The target was IscX, a small protein involved in iron–sulfur cluster assembly.

Target sequence: MNLKWQDAEDIAIRLAEEHPDTDPLTVRFTDLHAWVVALPEFTDDPKKSNEKILEAIQMAWHEEYQDSRS

Starting antibody Fv: VH: EVQLVESGGGLVQPGRSLRLSCTASGFTGTYQLTSWVRQAPGKGLEWVAEIEQTLLSQHTEYAESVKGRFTISRDDSKSIVYLQMNSLRTEDTALYYCTRDHEEPVGDDPDDGEFGIVWGKGTTVTVSS VL: DIQMTQSPSSVSASVGDRVTITCRASQSVDFYLNWYQQKPGKAPKLLIYAADDLASGVPSRFSGSGSGTDFTLTISSLQPEDFASYFCQQLFSLPFTFGGGTKVEME

Modelled complex:
Amino acid sequence: MNLKWQDAEDIAIRLAEEHPDTDPLTVRFTDLHAWVVALPEFTDDPKKSNEKILEAIQMAWHEEYQDSRS
Amino acid sequence: EVQLVESGGGLVQPGRSLRLSCTASGFTGTYQLTSWVRQAPGKGLEWVAEIEQTLLSQHTEYAESVKGRFTISRDDSKSIVYLQMNSLRTEDTALYYCTRDHEEPVGDDPDDGEFGIVWGKGTTVTVSS
Amino acid sequence: DIQMTQSPSSVSASVGDRVTITCRASQSVDFYLNWYQQKPGKAPKLLIYAADDLASGVPSRFSGSGSGTDFTLTISSLQPEDFASYFCQQLFSLPFTFGGGTKVEME
């Protein structure tokens, strides 16, 4: 699987798997960016993010986190 | 056009308080990262505090030298970020800048932008007996 | 804290010279590094972000390079308006520390 910045839902699934006990709303965007880039499946240009992309990933990861905590 | 204007600086005695304001205009979008950076006379730059606002979250962080004494907060209705500075010390004497991350629009695409950082002109805080 | 060490602390140069400034981090900051220009009596201005990306409106004679711990700012052909102080800042890990600065001054 080759993850790109626009794949917010798939990135969020991987972040939830790698950080299962981390509340996404406690993660600053600098850390979020670094954690996405560190995913083995991530193949996009690390510098092609922006604030809208990171907000989409935060929202998707928050949804994954909430679902796992029902 | 985007702009940041700092205010609230002045001369105060050690142990007293000041509140700085950073007034923002011209910014759009839901993400806001605002920071305070200070520069003591003849010295380099020191990051002091930040407030990061996303659609879902808000975080504040502080340099260890000011933690417990300074509080960063915001008033979304007025586009103002505050730095409440309590228990001021002489080593807090500096020119205080606020900064804010900003994406400059490129072409006609509203989602296309170049990263930038806007700085105000600063407000001077002098802590002296 | 991640310490950022700039060198040289000052450089004397002439218009047209190639100027190279380095910034070294005490531990890896990946590419999370900015360069700023500050003229006397003025606020800093962003030149380079993410180690090598030019900020909006910055002339192409400025370039950044490096990753991890070693970073370089290069001015390919110094212009009169480039005499200023230059600072790096890491944005990898709190607190987001600045380098001590490099003053570029006229020979």

The site on IscX combined helical residues, including Leu25, Phe29, Asp31, His33, Glu51, Glu55, Gln58 and Met59, with loop residues such as Arg28, Lys47 and Asn50. Numbering runs sequentially along each chain shown, without a standard antibody scheme. All structures and effects on binding described here came from computation, not from experiment. Each mutant was compared with the parent sequence, meaning the best design up to that point.

The first mutant, with histidine in place of heavy-chain Tyr31 in CDR-H1, was predicted to leave binding about the same. The tyrosine had rested against target Phe29 and Glu51. Histidine kept both contacts and added a hydrogen bond to Glu51. A new hydrogen bond need not be a net gain, since both partners must give up bonds to water, and that may have been the case here. The mutation was not kept.

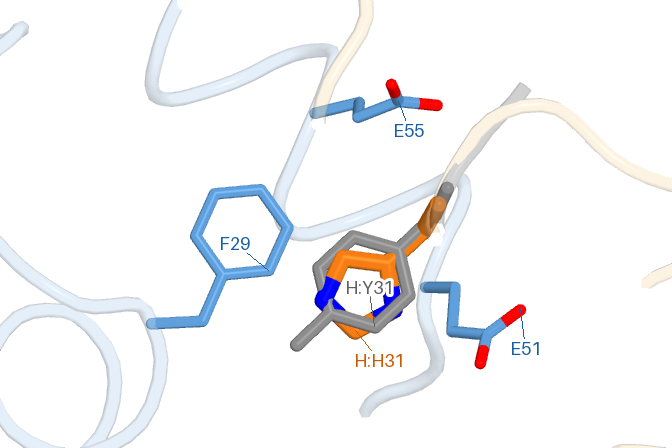
Histidine (orange) in place of heavy-chain Tyr31 (gray), with target Phe29, Glu51 and Glu55 in blue. Throughout, dashed lines are the polar contacts of just the one model drawn; the discussion ignores those that don't recur across predictions.

Isoleucine in place of light-chain Leu91, in CDR-L3, made no appreciable difference to predicted binding. Both isomers only grazed target Thr30, so moving the branch point of the side chain probably had little to act on. The parent sequence stayed as it was.

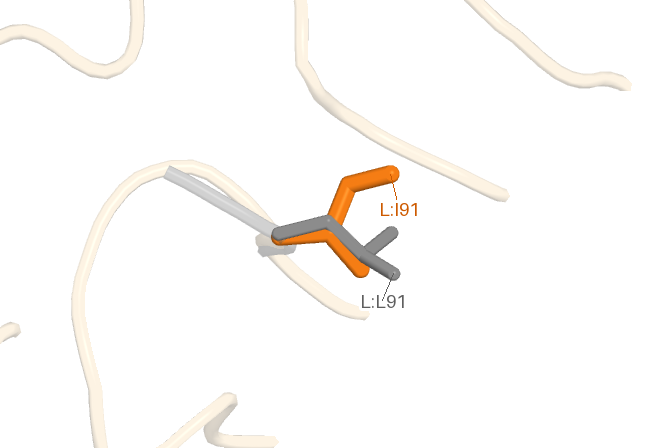
Isoleucine in place of light-chain Leu91, with no target residue near enough to be drawn.

Arginine in place of the neighbouring light-chain Phe92 was predicted to strengthen binding. The phenylalanine had made no lasting contact with IscX, whereas arginine formed a salt bridge with target Asp31. Its long side chain and positively charged tip suit an exposed carboxylate, and that pairing is the likely source of the gain. This mutant became the parent sequence.

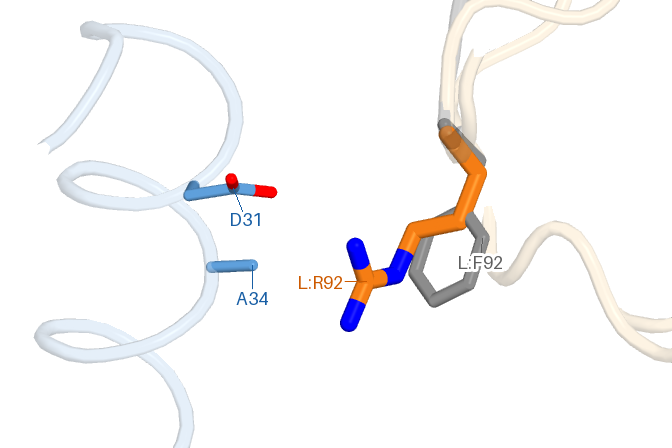
Arginine in place of light-chain Phe92, with target Asp31 and Ala34.

On this new background, histidine in place of heavy-chain Tyr31 was predicted neither to improve nor to impair binding. It retained the contacts with target Phe29 and Glu51, hydrogen-bonded to Glu51, and also made a backbone hydrogen bond to target Glu55. The added polar contacts again seemed to bring no net benefit, and tyrosine stayed.

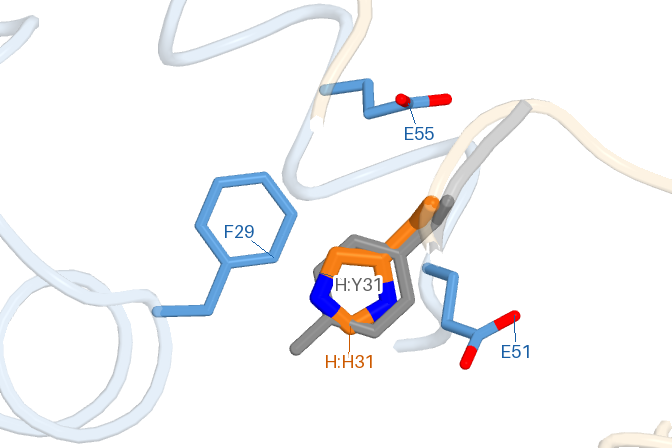
Histidine in place of heavy-chain Tyr31, beside target Phe29, Glu51 and Glu55.

Aspartate in place of heavy-chain Glu52, in CDR-H2, was predicted to weaken binding greatly. The glutamate had lain against target Phe29 and hydrogen-bonded to its backbone. With aspartate, the complex could not be modelled reliably, leaving no new contacts to compare. Aspartate has the same charge but is one methylene shorter, so it may have failed to reach the backbone while leaving an unpaired charge in the interface. The parent sequence kept its glutamate.

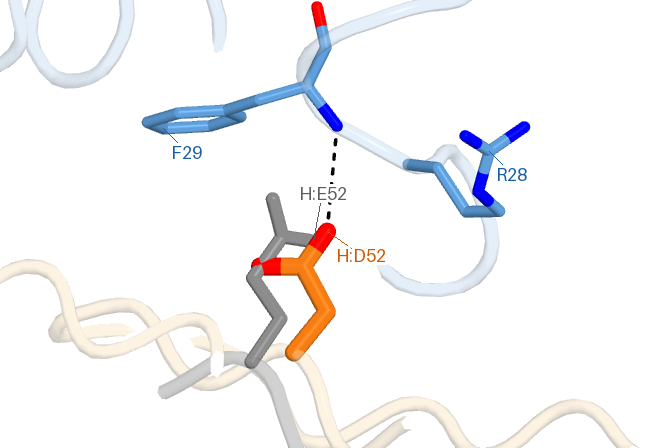
Aspartate in place of heavy-chain Glu52, with target Arg28 and Phe29.

Further along CDR-H2, arginine in place of heavy-chain Ser57 was predicted to impair binding severely. Serine had sat against target Leu25 and formed a hydrogen bond with target Gln58. The mutant gave no trustworthy bound structure, so any explanation is tentative, but a long, charged side chain probably could not fit where a small hydroxyl had served. It was discarded.

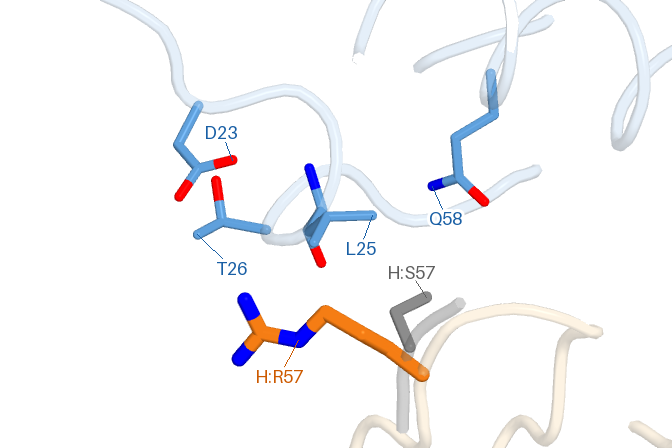
Arginine in place of heavy-chain Ser57, with target Asp23, Leu25, Thr26 and Gln58.

With asparagine in place of light-chain Leu91, predicted binding was essentially unchanged. Like leucine, the polar amide only brushed target Thr30, although elsewhere heavy-chain Glu52 lost its packing against target Phe29. Tolerance of both polar and hydrophobic side chains suggested that this light-chain position contributed little to the interface. Leucine was retained.

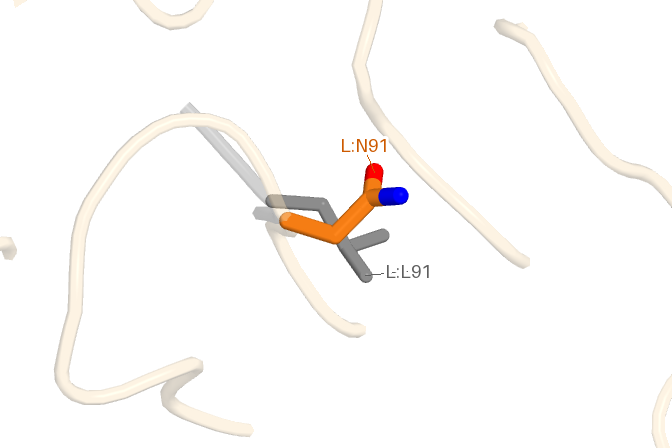
Asparagine in place of light-chain Leu91, with no target residue close enough to show.

Valine in place of heavy-chain Gly113, in CDR-H3, was predicted to improve binding. Glycine had no consistent contact with the target, and valine came only into marginal contact with target Asn50, too little to explain the result. One possibility is that a branched residue steadied the loop, since glycine allows the backbone unusual freedom. The mutation joined light-chain Arg92 in the parent sequence.

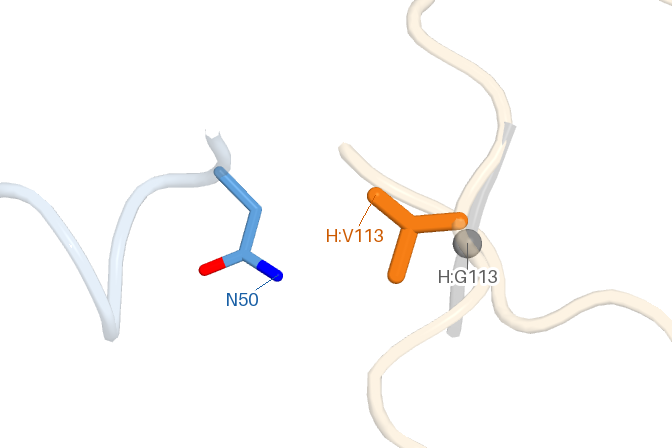
Valine in place of heavy-chain Gly113, with target Asn50.

Histidine in place of heavy-chain Tyr31 was then tried on the updated parent sequence, and predicted binding held level. Histidine once more preserved the contacts with target Phe29 and Glu51 and added a hydrogen bond to Glu51, while light-chain Tyr32 gained a contact with target Thr30. Either ring apparently covered this patch adequately, and the mutation was not adopted.

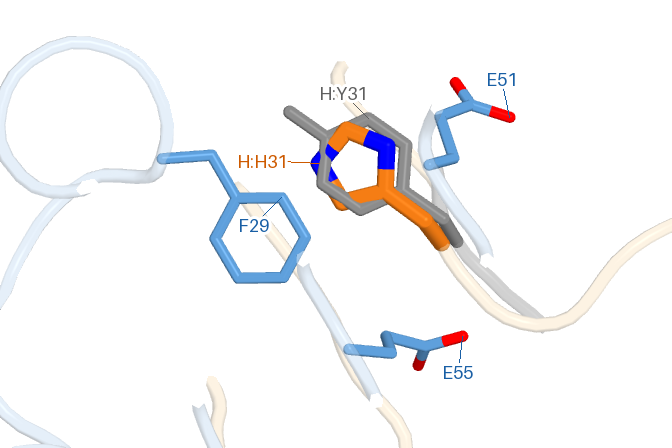
Histidine in place of heavy-chain Tyr31, shown with target Phe29, Glu51 and Glu55.

Isoleucine in place of light-chain Leu91, revisited on the same background, was predicted to have little effect on binding. Its contact with target Thr30 remained as faint as leucine's. Light-chain Tyr32 settled against Thr30 here too, again without evident benefit, and the parent sequence was unchanged.

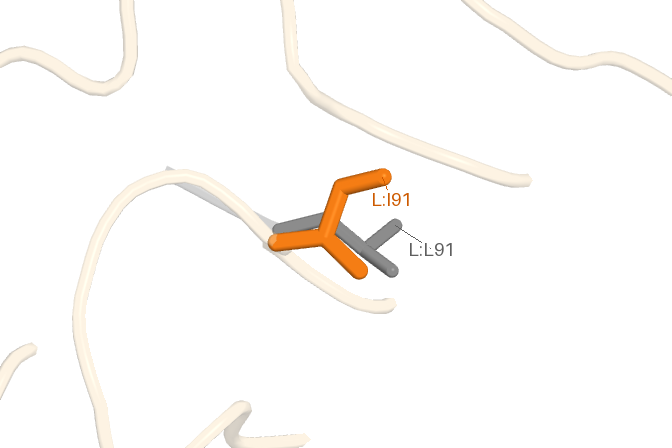
Isoleucine in place of light-chain Leu91, with no target residue within drawing range.

Tyrosine in place of heavy-chain Thr54, in CDR-H2, was predicted to weaken binding sharply. Like threonine, it contacted target Phe29 and Gln58 and hydrogen-bonded to Gln58. The losses fell on its heavy-chain neighbours: Leu55 lost its backbone hydrogen bond to target Glu55, Leu56 its contact with target Met59, and Ser57 its hydrogen bond to target Gln58. The bulky ring probably displaced the loop, a reminder to look beyond the mutated residue. Threonine stayed.

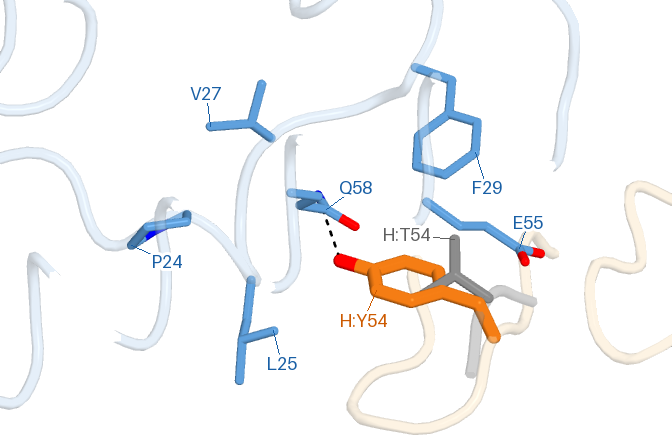
Tyrosine in place of heavy-chain Thr54, with target residues including Leu25, Phe29, Glu55 and Gln58.

Tryptophan in place of heavy-chain Leu55 left predicted binding much as it was. The backbone hydrogen bond to target Glu55 survived, and the indole added a contact with target Met59. A bond made through the backbone does not require a particular side chain, which may explain why bulk was tolerated here. The extra contact brought no clear advantage, so leucine was kept.

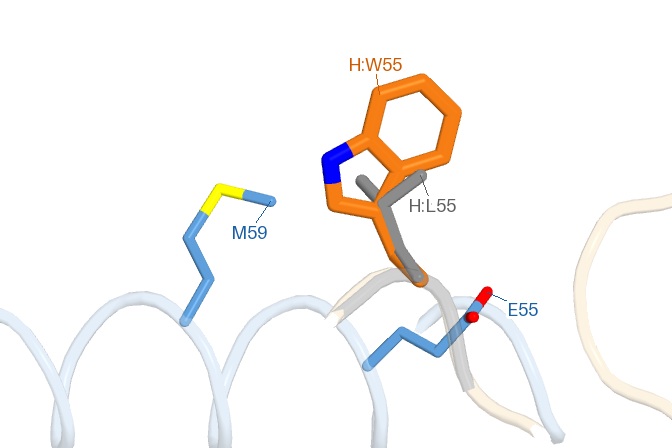
Tryptophan in place of heavy-chain Leu55, with target Glu55 and Met59.

In CDR-L3, leucine in place of light-chain Phe96 was predicted to strengthen binding. The phenylalanine had pressed against target Arg28, which the smaller leucine scarcely reached. However, light-chain Arg92 gained a backbone hydrogen bond to Arg28, and light-chain Tyr32 came to lie against target Thr30. Removing the ring may have let the loop seat better around Arg28. The Tyr32 contact had also appeared in neutral mutants, making it a less likely cause. This mutation was carried into the parent sequence.

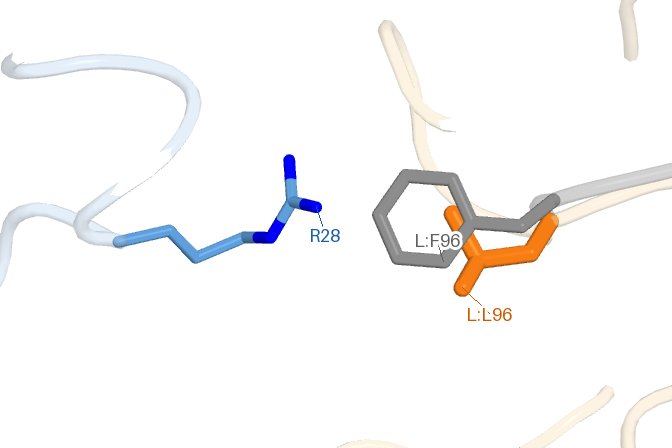
Leucine in place of light-chain Phe96, with target Arg28.

Isoleucine in place of heavy-chain Glu52 was predicted to impair binding. Glutamate's packing against target Phe29 and its hydrogen bond to that residue's backbone both vanished, and isoleucine made no persistent contact of its own. Light-chain Arg92 also lost its backbone hydrogen bond to target Arg28. Together with the aspartate result, this suggested that the position needed both a hydrogen-bond acceptor and enough length to deliver it. The mutant was set aside.

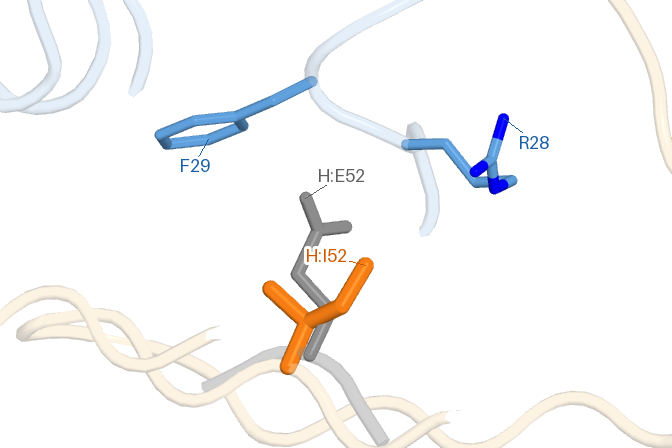
Isoleucine in place of heavy-chain Glu52, with target Arg28 and Phe29.

With leucine in place of light-chain Phe31, in CDR-L1, binding was predicted to stay about the same. The phenyl ring had lain across target His33, Pro46 and Lys47, while leucine merely skimmed the latter two. Meanwhile, light-chain Asp53 gained a salt bridge with target Lys47, which may have offset the lost packing. Phenylalanine remained in the parent sequence.

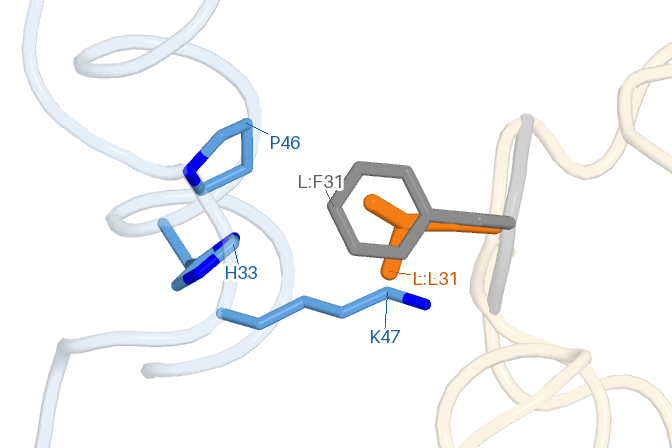
Leucine in place of light-chain Phe31, with target His33, Pro46 and Lys47.

Serine in place of heavy-chain Thr54 was predicted to be roughly neutral for binding. Lacking threonine's methyl group, it no longer packed against target Gln58, but it kept the hydrogen bond to that residue and the contacts with target Phe29 and Glu55. Read alongside the tyrosine mutant, this implied that a small hydroxyl-bearing side chain was what suited the position. The mutation was not carried forward.

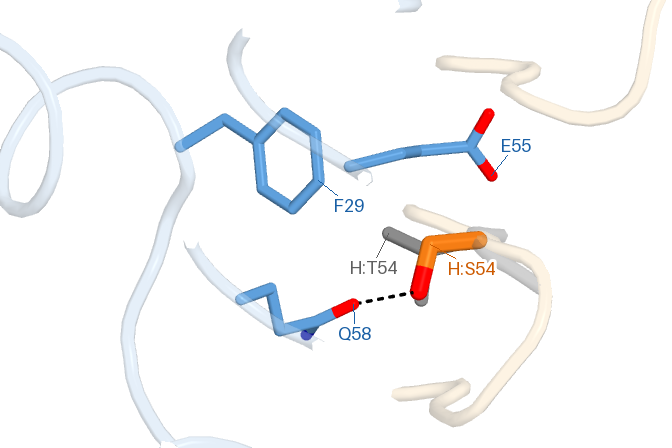
Serine in place of heavy-chain Thr54, with target Phe29, Glu55 and Gln58.

The best design overall carried arginine in place of light-chain Phe92, valine in place of heavy-chain Gly113 and leucine in place of light-chain Phe96. Together these mutations were predicted to strengthen binding greatly over the starting Fv, and the interface was modelled with confidence.

Final design: VH: EVQLVESGGGLVQPGRSLRLSCTASGFTGTYQLTSWVRQAPGKGLEWVAEIEQTLLSQHTEYAESVKGRFTISRDDSKSIVYLQMNSLRTEDTALYYCTRDHEEPVGDDPDDVEFGIVWGKGTTVTVSS VL: DIQMTQSPSSVSASVGDRVTITCRASQSVDFYLNWYQQKPGKAPKLLIYAADDLASGVPSRFSGSGSGTDFTLTISSLQPEDFASYFCQQLRSLPLTFGGGTKVEME

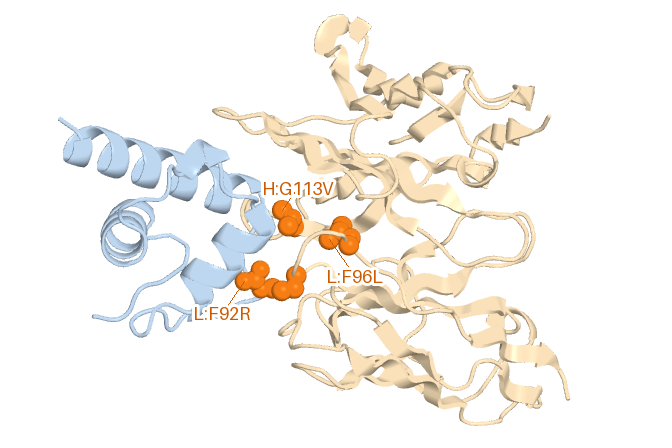
The whole final complex, with IscX in pale blue, the Fv in pale orange and the side chains that differ from the start as orange spheres.

For this face of IscX, the predictions favored a closely fitted CDR-H2 over target Leu25, Phe29, Glu55 and Gln58. That meant glutamate at heavy-chain position 52 to reach the backbone of target Phe29, with threonine or serine at heavy-chain position 54 and serine at 57 to hydrogen-bond to target Gln58. In the light chain, they favored arginine at position 92 opposite target Asp31, and leucine over phenylalanine at position 96 beside target Arg28. Valine was preferred to glycine at heavy-chain position 113, although it made little direct contact.

Heavy-chain positions 31 and 55 and light-chain positions 31 and 91 accepted the alternatives tried without a predicted gain, even where contacts were added. The changes to avoid, according to the predictions, all lay in the heavy chain's CDR-H2: a shorter acid or a nonpolar side chain at position 52, a large ring at 54, and a long, positively charged side chain at 57.